# A minibinder against a Neisseria Roadblock/LAMTOR2 domain-containing protein

Target sequence: MRKVVKREMLRNTLDTLHAESKGLTASAIVSIDGLPIVSVLERNIDSSRVGSLSAVLMSLCAQTARLLSCGNFNQMTLQGNQGDVLLMQISDELALVSTAHSNTPMGMILVQLRRAVKEIRRQLGDGE

Starting binder, 63 residues: STLTLPLPIDDPSAAGIVRAIVKVIREKFREKWGYSKLAERKLKEFDRIEKEFLKLARKLDAQ

Predicted complex (target, then binder):
């Protein structure tokens, strides 16, 4: 029951995020081990592959931040002419991965994602 | 703690993405730390990190 309830709450948070953010095209909550927990993806996208790639990128960025004495890694943004990818750490175990249209202001997207991350953290803390 | 990649990425594979990220990181490192002996030691350690992550990325591409 706890696992099913948390997944539904997380899915609702992603649905709300996408309803309120016109520039977002896809999102997933993934574990640091590469497991896709919840996703709002196009049906032709493999959520397992998204999770695995996200875990590799999180680990690379975390090790890089430590090497460069930048402290703990918290977010990464890939900016392209066809779209942006945003990766934001939720906790030691989870991250949020989202995609957005390239014509959407990055600052607006980041505010919306930080809001969602804060809500996800609250939901996970309530389940302790 | 924000990384921005120059785009377009020529190779959209997992290995291609890792190589693009590593390239940007090396450029940012040189801008911040220059060419000191300490900087060269840190970049040598980063070479090992790059090899590890390219191996993982190639494994993912093979799936």
């Amino acid at each position: 029951m706890r696992k099913v309830v948390k997944r539904e709450m997380l899915r609702n948070t992603l649905d709300t995020l996408h309803a309120e953010s016109k520039g977002l095209t896809a999102s997933a909550i993934v574990s640091i081990d590469g497991l896709p927990i919840v996703s709002v993806l196009e049906r032709n996208i493999d959520s397992s592959r998204v999770g695995s790639l996200s875990a590799v990128l999180m680990s690379l960025c975390a090790q890089t931040a430590r090497l460069l004495s930048c402290g703990n890694f918290n977010q990464m943004t890939l900016q392209g002419n066809q779209g942006d990818v945003l990766l934001m750490q939720i906790s030691d175990e989870l991250a949020l991965v989202s995609t957005a249209h390239s014509n959407t202001p990055m600052g607006m997207i980041l505010v919306q994602l930080r809001r969602a991350v804060k809500e996800i953290r609250r939901q996970l803390g309530d389940g302790e | 703690s924000t990384l921005t990649l120059p785009l377009p990425i020529d190779d959209p594979s997992a290995a291609g993405i890792v190589r693009a990220i590593v390239k940007v990181i090396r450029e940012k490192f040189r801008e911040k730390w220059g060419y000191s002996k300490l900087a060269e030691r840190k970049l040598k350690e980063f070479d090992r990190i790059e090899k590890e992550f390219l191996k993982l990325a190639r494994k993912l591409d093979a799936q």

The site combined a strand edge, target Gln75 to Gln79, with a largely hydrophobic helical face running from target Arg49 to Leu68. The binder laid its N-terminal strand along that edge and its two helices against the face. All structures and binding outcomes described here were computed rather than measured.

Each variant was built on the best design so far, called the parent, and compared with it. Replacements always refer to binder residues.

## The strand and its neighbors

The first replacement, Pro6→Ile, changed a strand residue that had no steady target contact. The variant's predicted grip was tighter than before, and it became the parent. Ile6 rested against target Gln79, and binder Leu7 gained contact with target Leu78. A β-branched residue probably suited the extended backbone better than proline did.

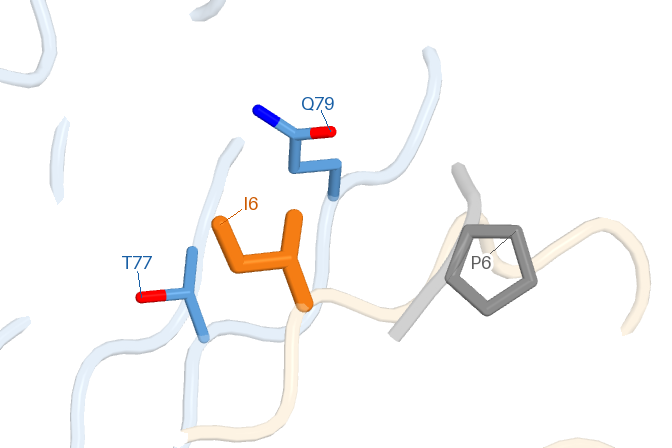
Pro6→Ile beside target Thr77 and Gln79, with the old side chain gray, the new one orange and target residues blue. These views use one predicted model apiece and draw its polar contacts as dashes; only those that persist from model to model count as bonds in the text.

In Leu3→Trp + Ile49→Tyr, the old leucine had touched target Phe73 and paired with the backbone of target Asn72, while the isoleucine had only grazed the target helix. This variant underperformed the parent in predicted binding. Trp3 reached target Thr64, Ala65, Cys70 and Phe73, and Tyr49 met target Gln63, but binder Lys42 and Glu45 lost contacts with target Leu67. The added bulk may have unsettled the second helix.

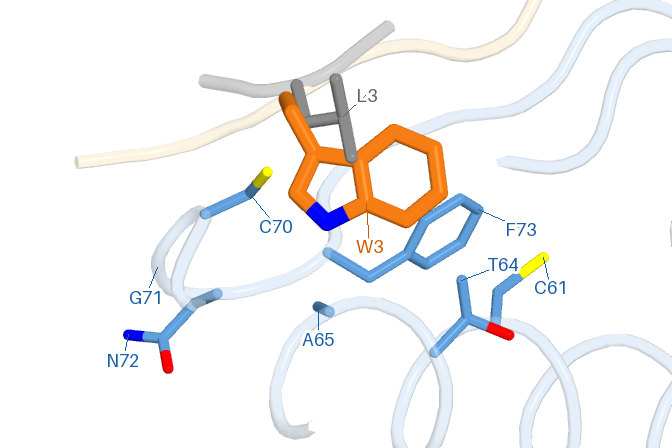
Leu3→Trp among target Thr64, Ala65, Cys70 and Phe73.

Leu5→Tyr + Ala14→Ile altered a leucine that lay against target Met76 and an alanine that brushed target Leu53. In this binder, the pair reduced predicted binding. Tyr5 added contact with target Leu78, and its backbone partners shifted from target Gln75 and Thr77 to Thr77 and Gln79. Ile14 engaged target Leu53 as binder Leu60 lost it. Altered strand pairing may have been the cost, though neither replacement was tested alone.

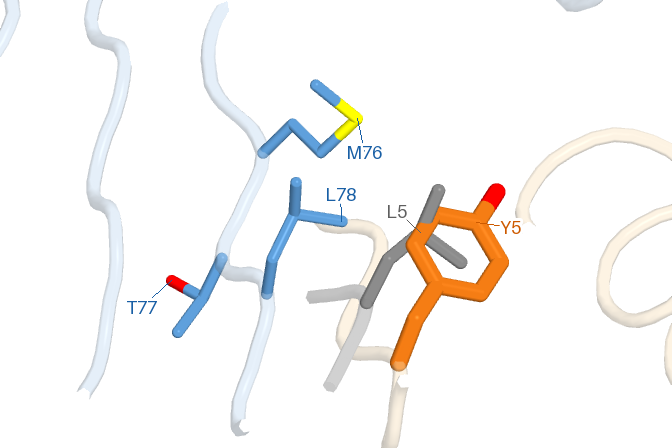
Leu5→Tyr beside target Met76, Thr77 and Leu78.

## The helical face

Phe46→Leu shrank a second-helix residue that had touched target Thr64 and Leu67. Predicted binding was far better than the parent's, and the replacement was kept. Leu46 touched only target Leu67, but binder Val18 and Ile21 gained target Leu60 and Cys61, respectively, and binder Thr2 paired with the backbone of target Cys70. Removing the ring plausibly let the whole binder settle more closely.

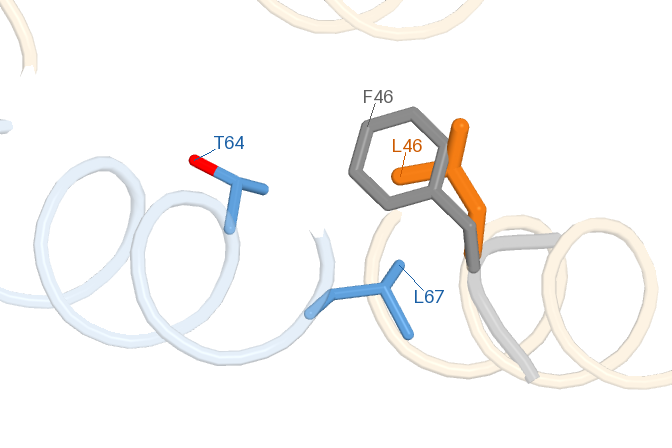
Phe46→Leu beside target Thr64 and Leu67.

Phe53→Met removed a ring lying across target Val56, Ser59, Leu60 and Gln63. Placed in the parent, it shifted modelled binding unfavorably. Met53 no longer reached target Gln63, and binder Val18 and Ile21 lost their recently acquired contacts. A flexible chain probably covered this patch less well than a flat ring.

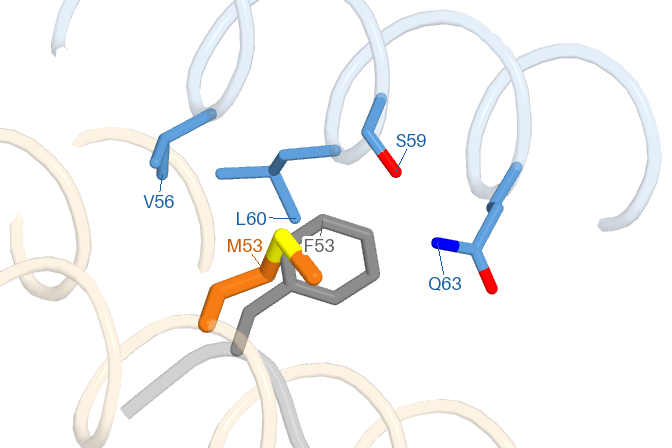
Phe53→Met against target Val56, Ser59, Leu60 and Gln63.

## The strand edge and adjoining loop

Leu7→Val shortened a residue that touched target Met76 and Leu78 and formed backbone hydrogen bonds with target Thr77 and Gln79. Introducing it increased predicted affinity, and it was carried forward. Val7 preserved all these contacts, while binder Ile21 traded target Cys61 for Leu78. Valine's compact shape and preference for strands may explain the gain.

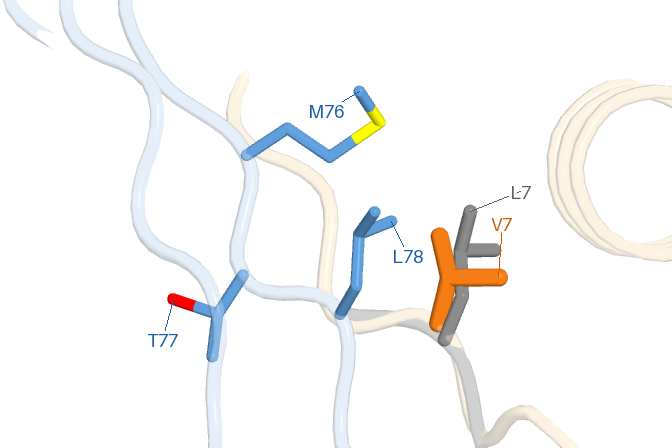
Leu7→Val beside target Met76, Thr77 and Leu78.

In Thr4→Asp + Ile9→Asn, the threonine had touched target Gln75, and the isoleucine target Leu78 and Gln79. The modelled grip tightened, making this variant the parent. Asp4 added a hydrogen bond to target Asn74. Asn9 gave up the packing but kept a backbone bond to target Gln79, and binder Asp10 now bonded to the backbone of target Asn81. The polar contacts may have secured both ends of the strand, although the credit could not be divided.

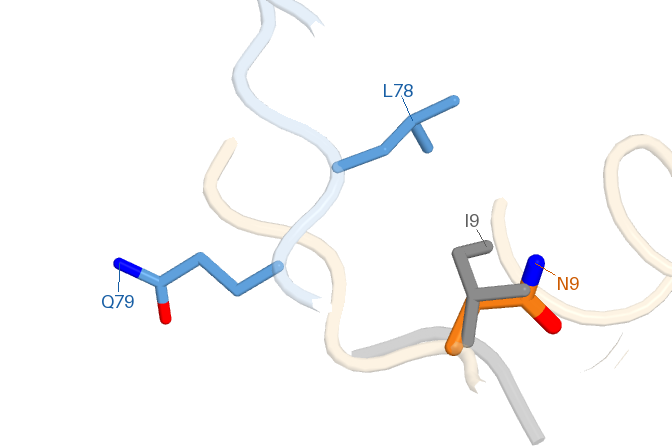
Ile9→Asn beside target Leu78 and Gln79.

## Around the end of the target helix

Ser1→Gln lengthened a residue that hydrogen-bonded to the backbone of target Cys70. The variant roughly matched the parent in predicted binding and was not kept. Gln1 leaned on that cysteine without the bond, apparently an even exchange.

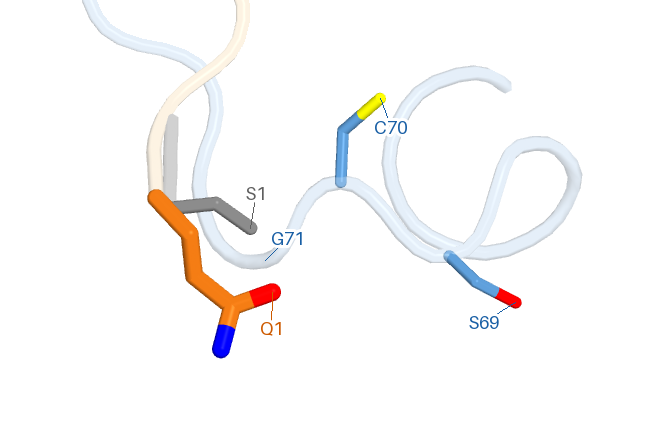
Ser1→Gln beside target Ser69, Cys70 and Gly71.

Ser1→Thr added a methyl group to the same hydrogen-bonding serine. It did not appreciably alter computed binding, so serine stayed. Thr1 retained the bond to target Cys70, and the extra carbon seemed to contribute little.

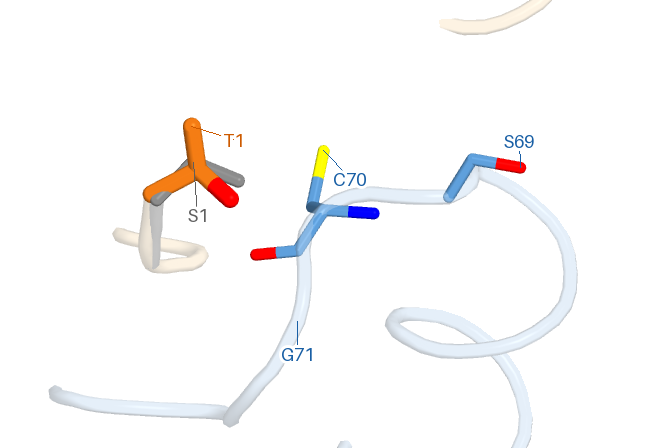
Ser1→Thr beside target Ser69, Cys70 and Gly71.

Glu45→Gln neutralized a side chain resting on target Leu67. Predicted binding was on par with that of the parent, which was retained. Gln45 made the same contact, suggesting that the charge mattered little.

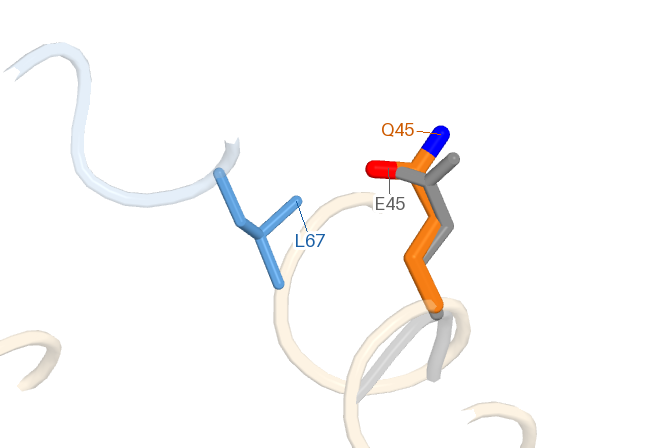
Glu45→Gln beside target Leu67.

Leu3→His changed a residue that by now nestled among target Ala65, Cys70 and Phe73, with backbone bonds to target Asn72, Asn74 and Gln75. It moved predicted binding in an unfavorable direction. His3 merely skimmed target Asn72 and Gln75, and binder Ser1 lost its bond to target Cys70. The polar ring probably fitted this nonpolar niche poorly, loosening the backbone pairing as well.

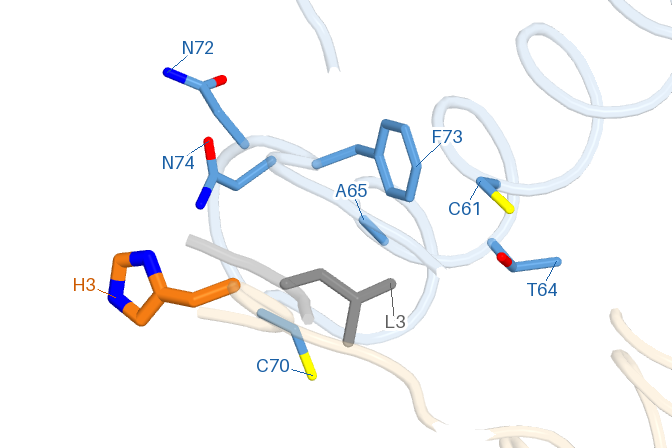
Leu3→His among target Ala65, Cys70, Asn72 and Phe73.

Thr2→Ile + Lys42→Val replaced residues hydrogen-bonded to the target backbone at Cys70 and Leu67, respectively. Introducing the pair greatly decreased predicted affinity. Ile2 scarcely reached the cysteine, and Val42 touched the leucine without bonding to it. Binder Ile25 and Lys28 also lost target Leu68. Valine has no side-chain donor to replace lysine's amine, which may explain part of the loss, but either replacement could have dominated.

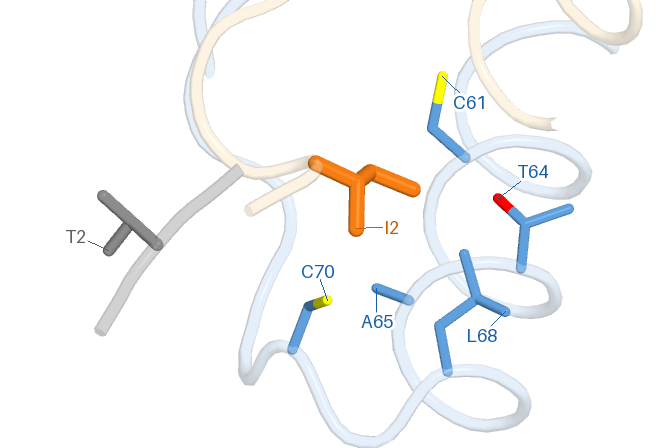
Thr2→Ile with target Thr64, Ala65, Leu68 and Cys70.

## The paired backbones

Val7→Leu restored the earlier residue where valine touched target Met76 and Leu78 and paired with target Thr77 and Gln79. The predicted grip was far looser than before. Of these target partners, Leu7 kept only Leu78 and Gln79, while binder Ser1 left target Cys70 to pair with target Asn72 and Asn74. The strand appeared to have slipped, suggesting again that valine seated it better.

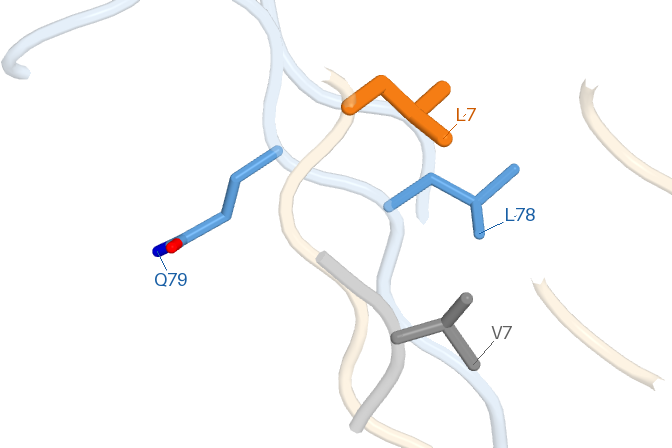
Val7→Leu beside target Leu78 and Gln79.

## Along the target helix

In Phe29→Val + Leu60→Tyr, the phenylalanine had covered target Leu67 and Leu68, and the leucine target Ser52 and Leu53. The variant outperformed the parent in predicted binding and replaced it. Val29 only brushed target Leu68. Tyr60 kept the leucine's contacts and added packing against target Arg49 and a hydrogen bond to its backbone. That arginine gained a bond with binder Gln63 and lost its salt bridge to binder Asp61. The tyrosine may have helped, but so might the reduced bulk at binder position 29.

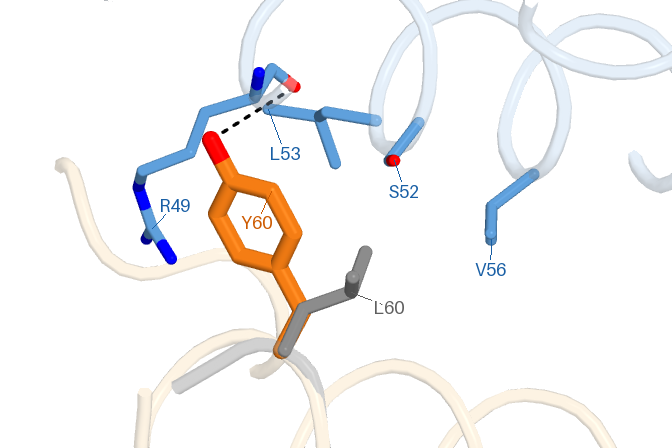
Leu60→Tyr among target Arg49, Ser52, Leu53 and Val56.

Asp10→Glu + Phe53→Tyr extended the aspartate bonded to target Asn81 and the ring spanning target Val56, Ser59, Leu60 and Gln63. The pair made little difference to predicted binding and was not kept. Glu10 added contact with target Gly80, and Tyr53 hydrogen-bonded to target Ser59 and Gln63. These bonds perhaps only repaid the cost of displacing water.

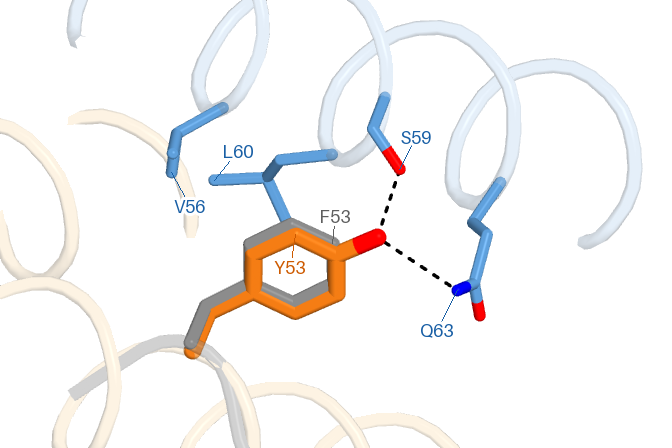
Phe53→Tyr against target Val56, Ser59, Leu60 and Gln63.

Lys42→Tyr replaced the lysine that lay against target Leu67 and bonded to its backbone. Computed binding was worse than the parent's. Tyr42 kept the packing but, like valine earlier, lacked the bond, and binder Ser1, Leu3 and Tyr60 each lost a contact. The lysine's amine probably helped by capping the end of the target helix.

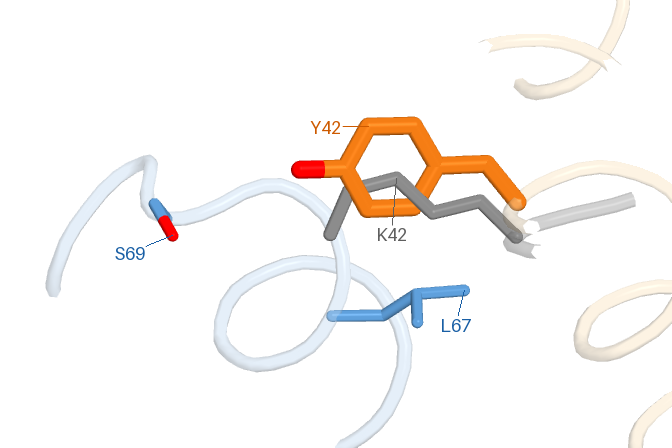
Lys42→Tyr beside target Leu67 and Ser69.

Glu45→Leu put a hydrophobic side chain where glutamate touched target Leu67. It left predicted binding about where it was, and glutamate stayed. Leu45 touched the same residue, as glutamine had, suggesting a tolerant position.

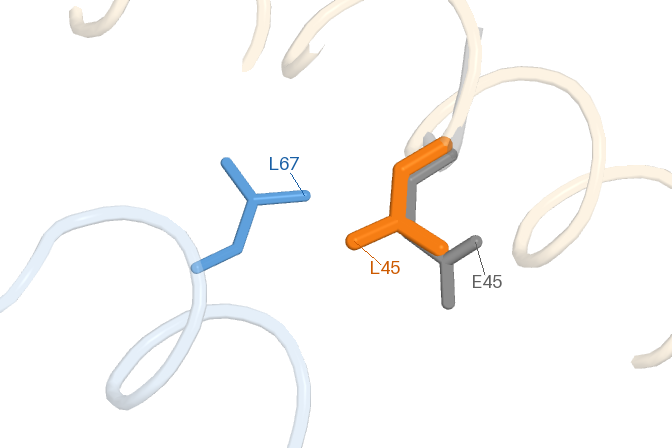
Glu45→Leu beside target Leu67.

## What the target wants from a binder

The best design carried Thr4→Asp + Pro6→Ile + Leu7→Val + Ile9→Asn + Phe29→Val + Phe46→Leu + Leu60→Tyr. Its predicted binding was far better than that of the start, and its interface was modelled with confidence.

Final sequence: STLDLIVPNDDPSAAGIVRAIVKVIREKVREKWGYSKLAERKLKELDRIEKEFLKLARKYDAQ

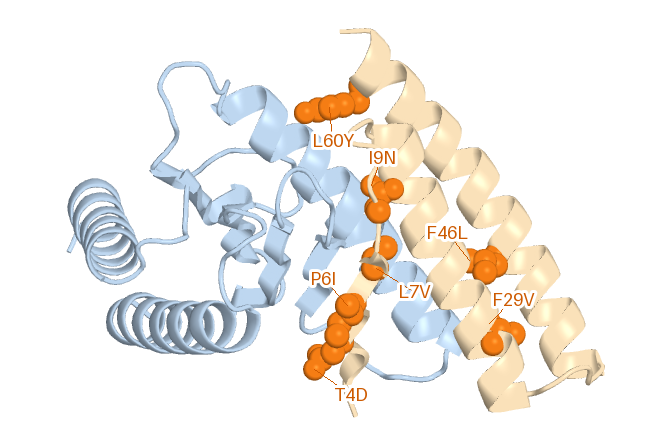
The final complex, with the target pale blue, the binder pale orange and side chains that differ from the start as orange spheres.

The predictions favored a binder strand paired along the target's edge, with leucine at positions 3 and 5 and β-branched residues at 6 and 7. Aspartate at 4 and asparagine at 9 were favored as a pair. Against the target helix, they favored leucine at binder position 46, an aromatic ring at 53, a lysine at 42 able to reach the backbone of target Leu67, and valine at 29 together with tyrosine at 60. Binder positions 1 and 45 tolerated the replacements tried.

The predictions argued against proline at binder position 6, histidine at 3, leucine at 7, tyrosine at 42, phenylalanine at 46 and methionine at 53. Large aromatics at 3 and 5 also fared worse, though each was tested only alongside another replacement. Overall, the models favored side chains that let the strand and helices sit against the target together, even where a larger residue would have touched more.